Substitutions in a minibinder designed against a Streptomyces PucR domain protein

The target was a PucR C-terminal helix-turn-helix domain-containing protein from an unclassified Streptomyces, possibly represented by a single domain.

Target sequence: MRWAETAVQLIKKDLLPQGEVLHCTERVEELVLLPAQELIDASARRCLAPLDGLSPTQSRRLAETLLAWIETPGGAPEVAARLGVHPQTARYRLRQIRELWGDAIDEPDQRFEMLLVLRAQRLRGDLAPAQD

Starting binder sequence: SNERSVELQAMFSDGSDVAVQVDIDGDTIWLYVDFMRGDESLGKVRLKTKDKQEVINTLRKAGEERLKKIEDPKVRKEVIEAMEEIEKEVRALL

The two are predicted to dock like this:
Amino acid sequence: MRWAETAVQLIKKDLLPQGEVLHCTERVEELVLLPAQELIDASARRCLAPLDGLSPTQSRRLAETLLAWIETPGGAPEVAARLGVHPQTARYRLRQIRELWGDAIDEPDQRFEMLLVLRAQRLRGDLAPAQD
Amino acid sequence: SNERSVELQAMFSDGSDVAVQVDIDGDTIWLYVDFMRGDESLGKVRLKTKDKQEVINTLRKAGEERLKKIEDPKVRKEVIEAMEEIEKEVRALL
């Protein structure tokens, strides 16, 4: 697939900015994940199923926490810093995640699928950006 | 912001804690109450309702059920005071 054609489609959908010089090798994640929204959504229905039945606010809250946890090699304090919340809040949310998924969050292939889905959701604006 | 939610936590001298979350989306209210000690659940309540008074009644009952299991007067006082402050915050949200 030509990268420029992919970028044009994403710009038409407001998933990439217009009026800027685009360096495609600096946008690999966007160019790979954003065109695959149907596949991402199918994967999300499977790997994020434990979020079904929660409030919209709680579902987003736990999805953002799960993504921060997967991206962060430390523990609750580092997750809290990335989310901009108190460490006690992060600890509680991580307990809820463990209750919902059990040991699945420790399986490498499962974590990778969750990472892909959650990164795609963040890129398209469903989840808040990570904090520095 | 039109987002209506609150996330509240308190920790107690016996090593236990409580987390209370209330989320409002339109006229639907979710209440989550979790009493825990580490990874051990000491009581869990979930409610989805359109009735604000049911939220308050359920929150109070959750605190009362937890208090039945606590003998230490110091811890009981801490839990009573925390649940009263939490109810105040939840009422302000509703």

All structures and binding effects described here were computed, and would need to be confirmed by experiment.

Round 1 applied W30A/G38Q to the starting binder, the first template. Trp30, in the binder's third strand, packed against target Ser55 and Pro56, while loop residue Gly38 only grazed target Arg95. Next to the template, the variant was predicted to bind far worse and was discarded. No reliable bound arrangement emerged. Losing the broad indole surface was a plausible cause, although the glycine replacement could also have contributed.

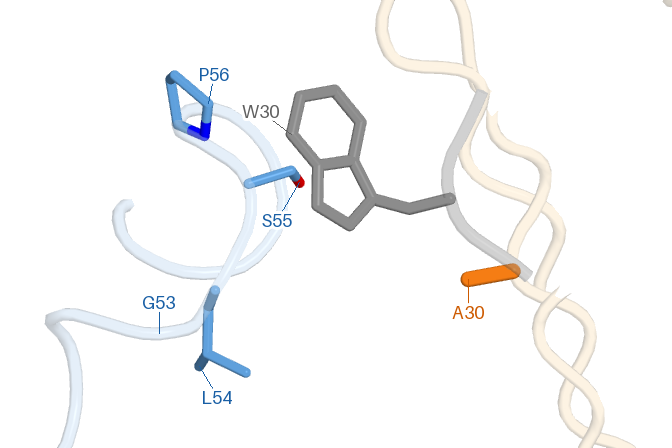
W30A is shown near target Leu54, Ser55 and Pro56, with the old side chain gray, the new one orange and target residues blue. The close-ups each come from a single predicted structure, whose polar contacts are dashed; a bond that most other predictions lack is treated as absent in the text.

Round 2 tested A19Y in the second strand, where the alanine lay against target Tyr92. The computed effect on binding was about null, and the template was unchanged. Tyr19 also packed against Tyr92, and the binder gained contacts from Ser5 to target Arg61 and from Gln9 and Asp17 to Tyr92. However, binder Gln21 lost its packing on Tyr92, and binder Tyr32 lost contact with target Ser55 and Gln58. Gains and losses may have cancelled.

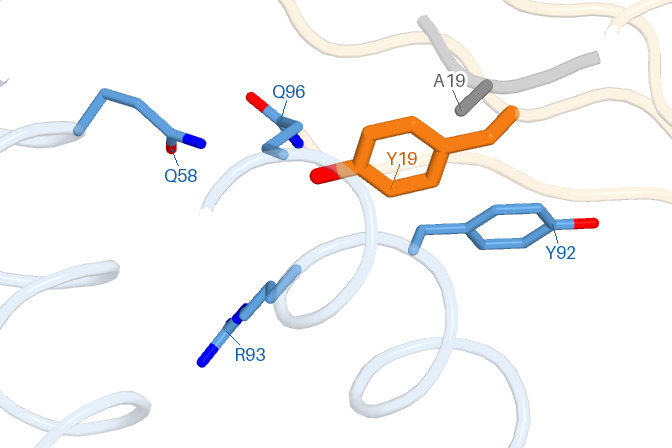
A19Y is shown with target Gln58, Tyr92, Arg93 and Gln96.

Round 3 introduced D17S at a second-strand position with no persistent target contact. Predicted binding was maintained, and the substitution was not adopted. The serine likewise made no lasting contact, and a new backbone hydrogen bond from binder Asp39 to target Arg95 brought no evident benefit.

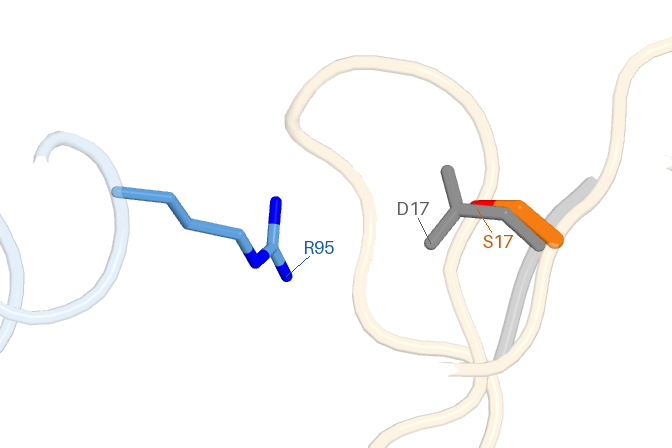
D17S is shown with target Arg95.

In round 4, E3F replaced a first-strand glutamate that formed a salt bridge with target Arg60. The variant was predicted to bind far worse than the template and was rejected. It could not be placed on the target with confidence. Phenylalanine cannot supply the negative charge that arginine pairs with, suggesting that this salt bridge helped anchor the binder.

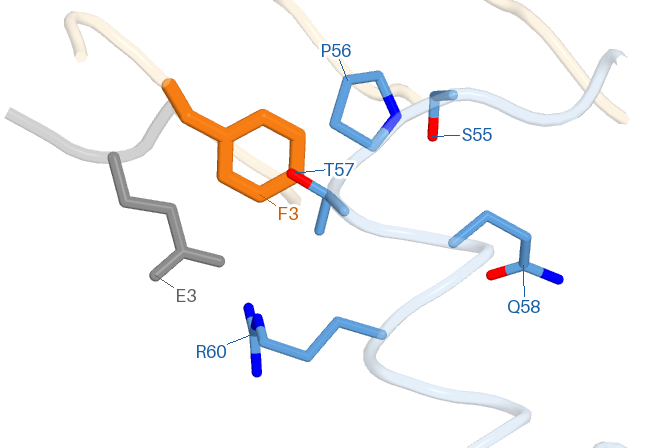
E3F, overlaid on the template's pose, is shown near target Pro56, Thr57 and Arg60.

Round 5 tested D23E in the second strand. Asp23 hydrogen-bonded to target Ser55, packed against Ser55 and Thr57, and formed a salt bridge with Arg61. The computed effect was strongly unfavorable, so the aspartate stayed. The variant had no dependable binding pose. Because the charge was conserved, the extra methylene probably pushed the carboxylate out of a closely fitted site.

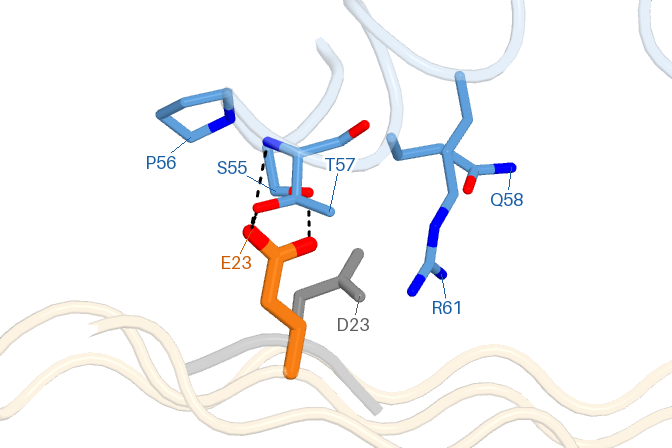
D23E is shown with target Ser55, Thr57 and Arg61.

Round 6 combined A10G/A19Y. Ala10, in the first strand, had no stable target contact, and Ala19 rested on target Tyr92. Predicted binding was enhanced, and the variant became the template. Tyr19 packed against Tyr92 with the same surrounding gains and losses as in round 2, while Gly10 made no steady contact. Since A19Y alone had been neutral, the glycine appeared to make the difference, at least alongside Tyr19, but the contacts did not explain how.

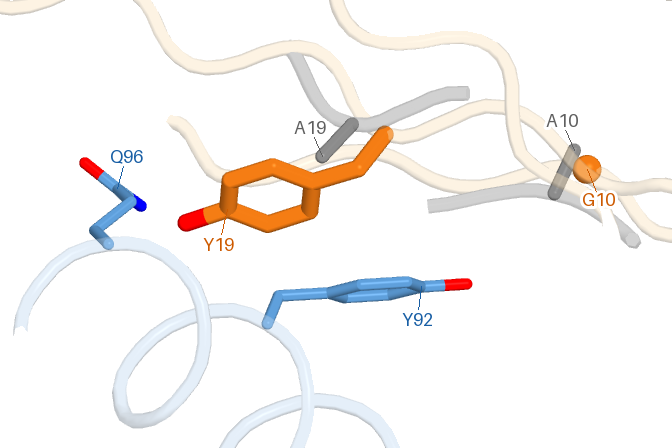
A10G/A19Y is shown with target Tyr92 and Gln96.

Round 7 examined D25P/E40Q. Asp25, in the second strand, packed against target Pro56, and Glu40, in the fourth, lightly touched target Arg95. The variant was modelled as a poorer binder than the template and was dropped. Both new residues kept those contacts, but binder Lys44 lost its packing on target Glu99, binder Arg46 lost its salt bridge to it, and binder Asp34 came close to that like charge. Proline may have distorted the strand, though neither substitution was tested alone.

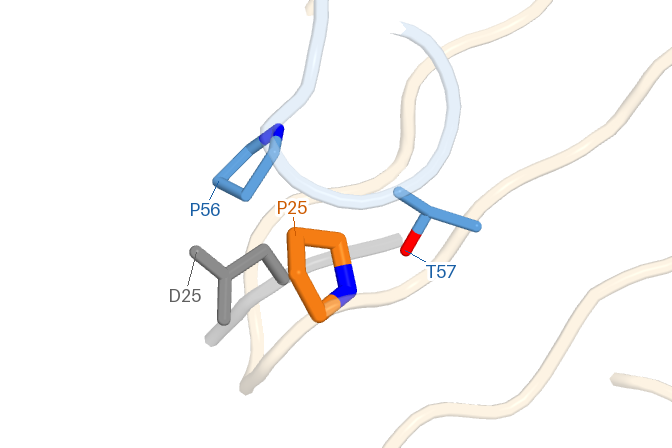
D25P is shown with target Pro56 and Thr57.

Round 8 made S41T in the fourth strand, where the serine scarcely reached target Arg95. The computed effect was favorable, and Thr41 was carried forward. It hydrogen-bonded to Arg95, perhaps because a β-branched residue suits a strand and holds its hydroxyl more firmly. Binder Tyr19 gained a hydrogen bond to the backbone of target Gln88, and binder Gln21 and Tyr32 gained packing, while Gln9 and Asp17 gave up their contacts with target Tyr92 and Asp17 its salt bridge to target Arg91.

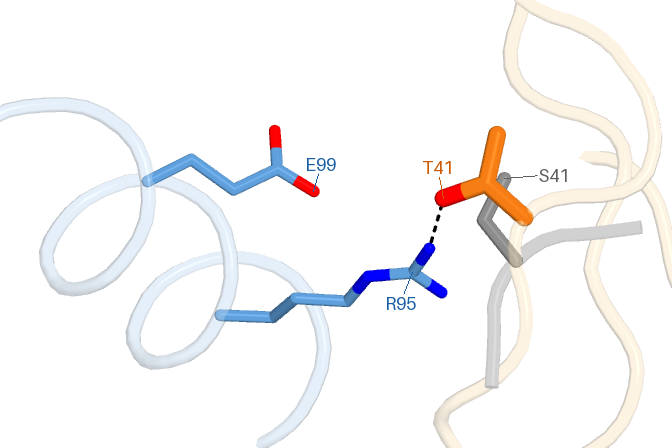
S41T is shown with target Arg95 and Glu99.

Round 9 paired E7P/D25H. Glu7, in the first strand, packed against target Arg61 and formed salt bridges with Arg61 and Arg93, while Asp25 lay against target Pro56. Predicted binding was greatly reduced, and the template was retained. No credible complex was obtained. Proline removed both the charge and a backbone amide from the strand, making it the likelier cause, although this round could not separate the two substitutions.

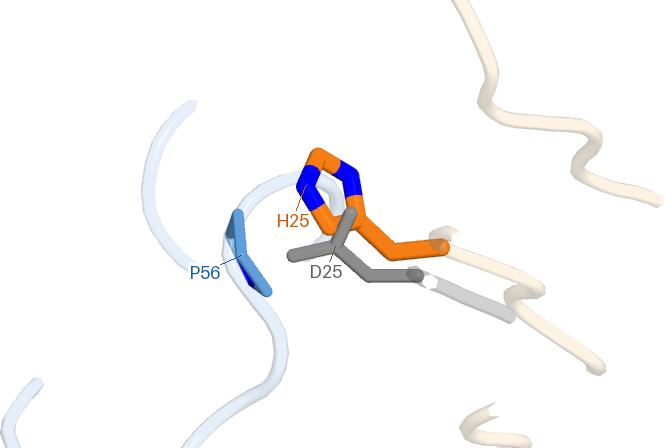
D25H is shown with target Pro56.

In round 10, D34Y replaced a third-strand aspartate that hydrogen-bonded to and packed against target Tyr92. The variant was predicted to bind worse than the template and was set aside. Tyr34 reached target Gln96 and Glu99 instead, hydrogen-bonding to the latter. Binder Asp17 regained its bond to Tyr92, but Tyr19, Gln21 and Arg46 each lost a contact. The large ring apparently traded a useful interaction with Tyr92 for less valuable ones.

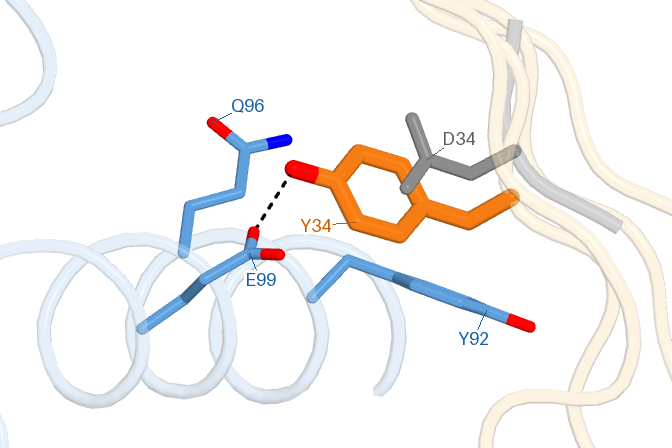
D34Y is shown with target Tyr92, Gln96 and Glu99.

Round 11 tested Q21E/D25H, both in the second strand. Gln21 hydrogen-bonded to target Gln58 and packed against Tyr92, and Asp25 contacted target Pro56. The computed effect was essentially null, and the pair was not kept. Glu21 packed against Gln58 and formed a salt bridge with target Arg61, possibly offsetting the lost Gln21 contacts and the lost bond from binder Tyr19 to target Gln88. His25 still packed on Pro56, and its tolerance here pointed further toward E7P as the problem in round 9.

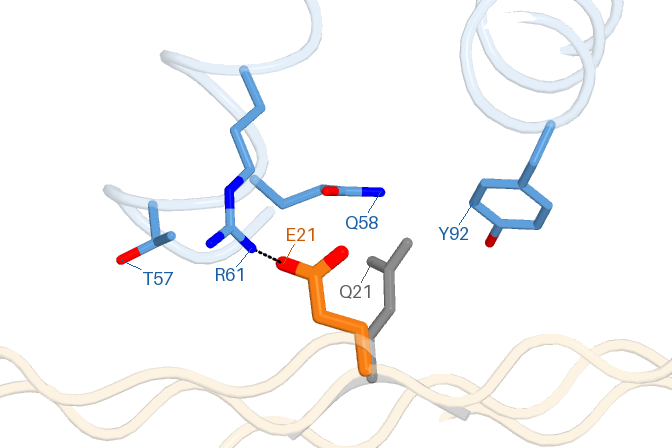
Q21E is shown with target Gln58, Arg61 and Tyr92.

Round 12 combined M11Q/D25H. Met11, in the first strand, only brushed target Gln88 in this template, and Asp25 packed against target Pro56. Predicted binding was enhanced, and both substitutions entered the template. Gln11 packed against and hydrogen-bonded to Gln88, and His25 lay against Pro56, although binder Tyr19 lost its backbone bond to Gln88 and Gln21 its packing on target Tyr92. Pairing two amides was a plausible source of the gain, but neither substitution was isolated.

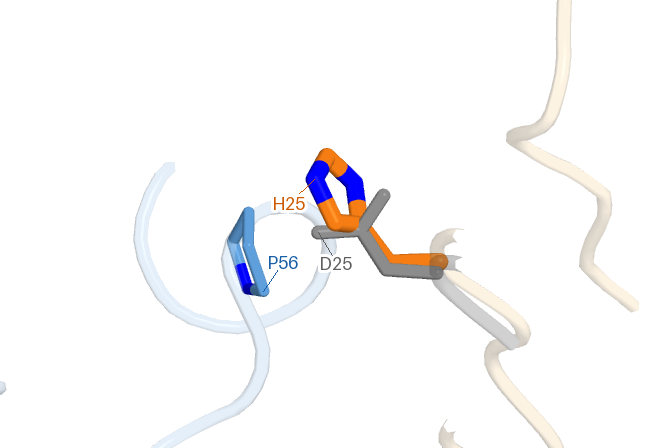
D25H is shown with target Pro56.

Round 13 applied E7Y to the glutamate bridging target Arg61 and Arg93. The variant was expected to bind worse than the template and was not pursued. Tyr7 packed against target Thr89 and Tyr92, and binder Gln9 gained a hydrogen bond to target Gln88. These neutral contacts seemingly could not replace two salt bridges.

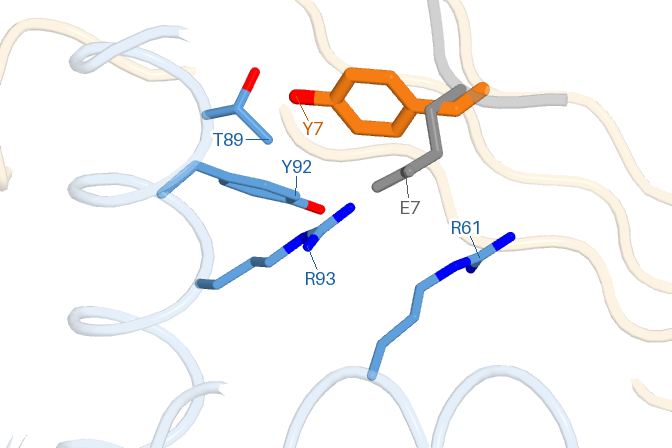
E7Y is shown with target Arg61, Thr89, Tyr92 and Arg93.

Round 14 examined D17S/T28I. Asp17 now made marginal contact with target Gln88, and Thr28, in the third strand, had no consistent target contact. The computed effect was unfavorable, leaving the template as it was. Neither new residue engaged the target, so the contacts offered little explanation. D17S had been neutral earlier, which cast suspicion on T28I, but the template had changed since then.

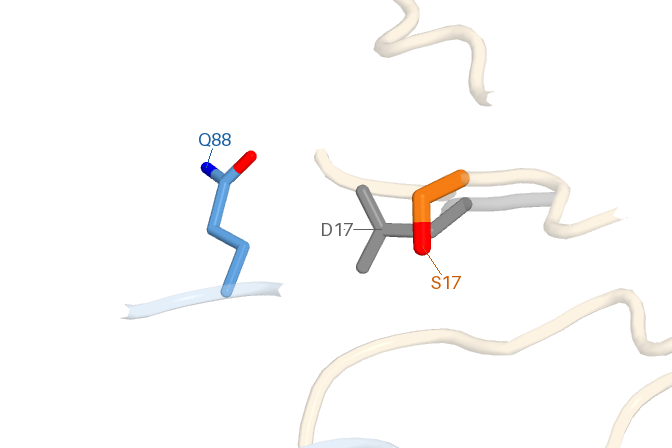
D17S is shown with target Gln88.

Round 15 introduced Y32R in the third strand. Tyr32 packed against target Leu54 and Gln58 and hydrogen-bonded to the Ser55 backbone. Predicted binding was reduced, and the tyrosine was retained. Arg32 only skimmed Leu54, Gln58 and Gln96, and binder Arg46 lost its hydrogen bond to Gln96. A flexible, charged chain probably could not fill the space as the rigid phenol did.

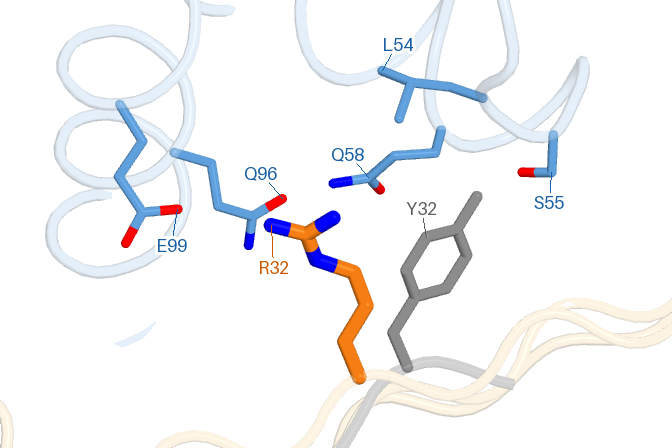
Y32R is shown with target Leu54, Ser55, Gln58 and Gln96.

In round 16, M36L replaced a third-strand methionine that packed against target Tyr92 and Arg95. The variant was predicted to bind better than the template and succeeded it. Leu36 kept both contacts, while binder Arg46 lost its bond to target Gln96. No new contact accounted for the gain, but the less flexible leucine may have covered the same surface at a lower entropic cost.

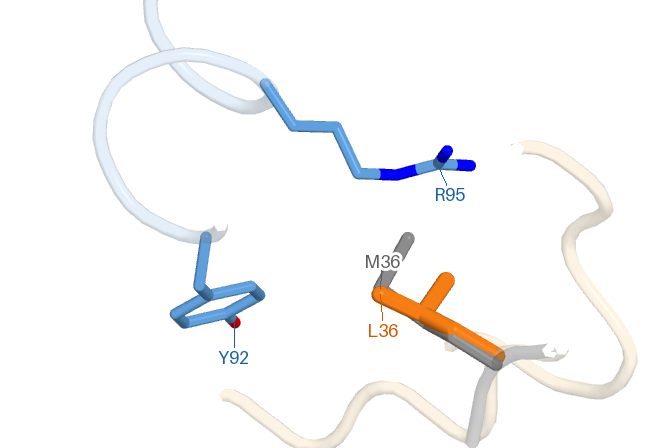
M36L is shown with target Tyr92 and Arg95.

Round 17 tested E7D, shortening the residue that packed against target Arg61 and paired with Arg61 and Arg93. The computed effect was unfavorable, and Glu7 remained. Asp7 preserved both salt bridges but lost the packing. Together with the proline and tyrosine variants, this suggested that the position needed glutamate's length as well as its charge.

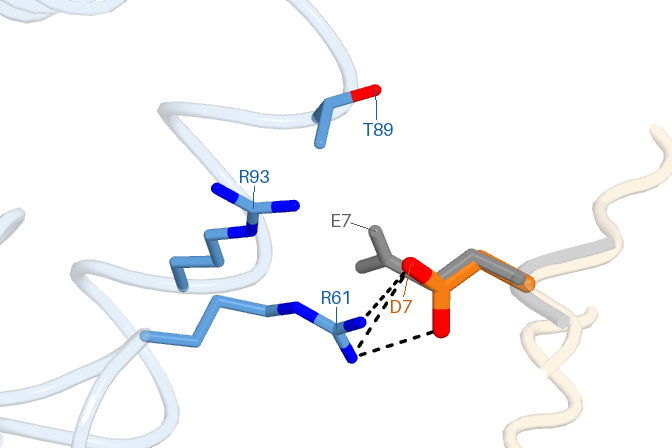
E7D is shown with target Arg61, Thr89 and Arg93.

Round 18 made N57D in the binder's first helix, at a position without sustained target contact. Predicted binding was maintained, and the template was not replaced. Asp57 also stayed clear of the target, consistent with a position outside the interface.

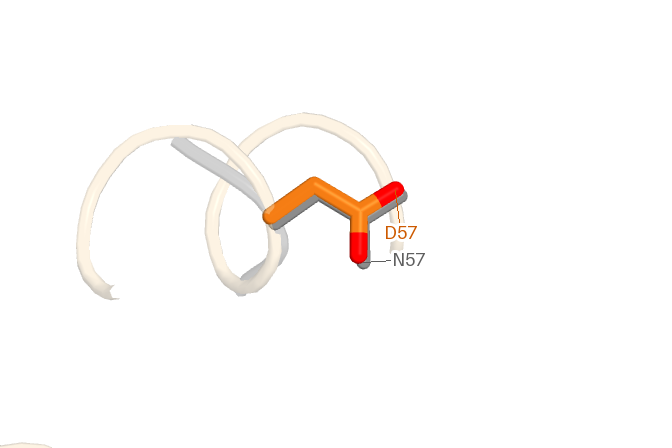
N57D is shown with no target residue close enough to be drawn.

The best design was the round 16 variant, carrying A10G/M11Q/A19Y/D25H/M36L/S41T. It had a confidently modelled interface and was predicted to bind far better than the starting binder.

Final binder sequence: SNERSVELQGQFSDGSDVYVQVDIHGDTIWLYVDFLRGDETLGKVRLKTKDKQEVINTLRKAGEERLKKIEDPKVRKEVIEAMEEIEKEVRALL

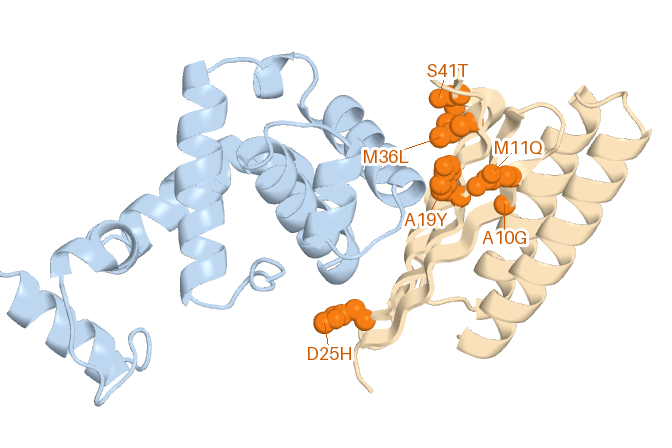
The final complex is shown with the target pale blue, the binder pale orange and the side chains that differ from the start as orange spheres.

Overall, the predictions favored a binder sheet presenting acids of the right length to the target's arginines: Glu3 to Arg60, Glu7 to Arg61 and Arg93, and the shorter Asp23 to Arg61 and Ser55. They also favored aromatic binder residues, Trp30 and Tyr32, over target Leu54 to Pro56, with His25 accepted beside Pro56. Target Tyr92 was best served by binder Tyr19 (in combination with Gly10), a small hydrogen-bonding Asp34 and a compact hydrophobic Leu36. Polar partners completed the modelled interface, with binder Gln11 at target Gln88, Gln21 at Gln58, Thr41 at Arg95 and Lys44 at Glu99. The predictions argued against aromatic replacements for the acids at binder positions 3, 7 and 34, and against changing the length of Glu7 or Asp23 even with the charge preserved. They also disfavored arginine at position 32 and, on the weaker evidence of paired substitutions, alanine at position 30 and proline in the interface strands.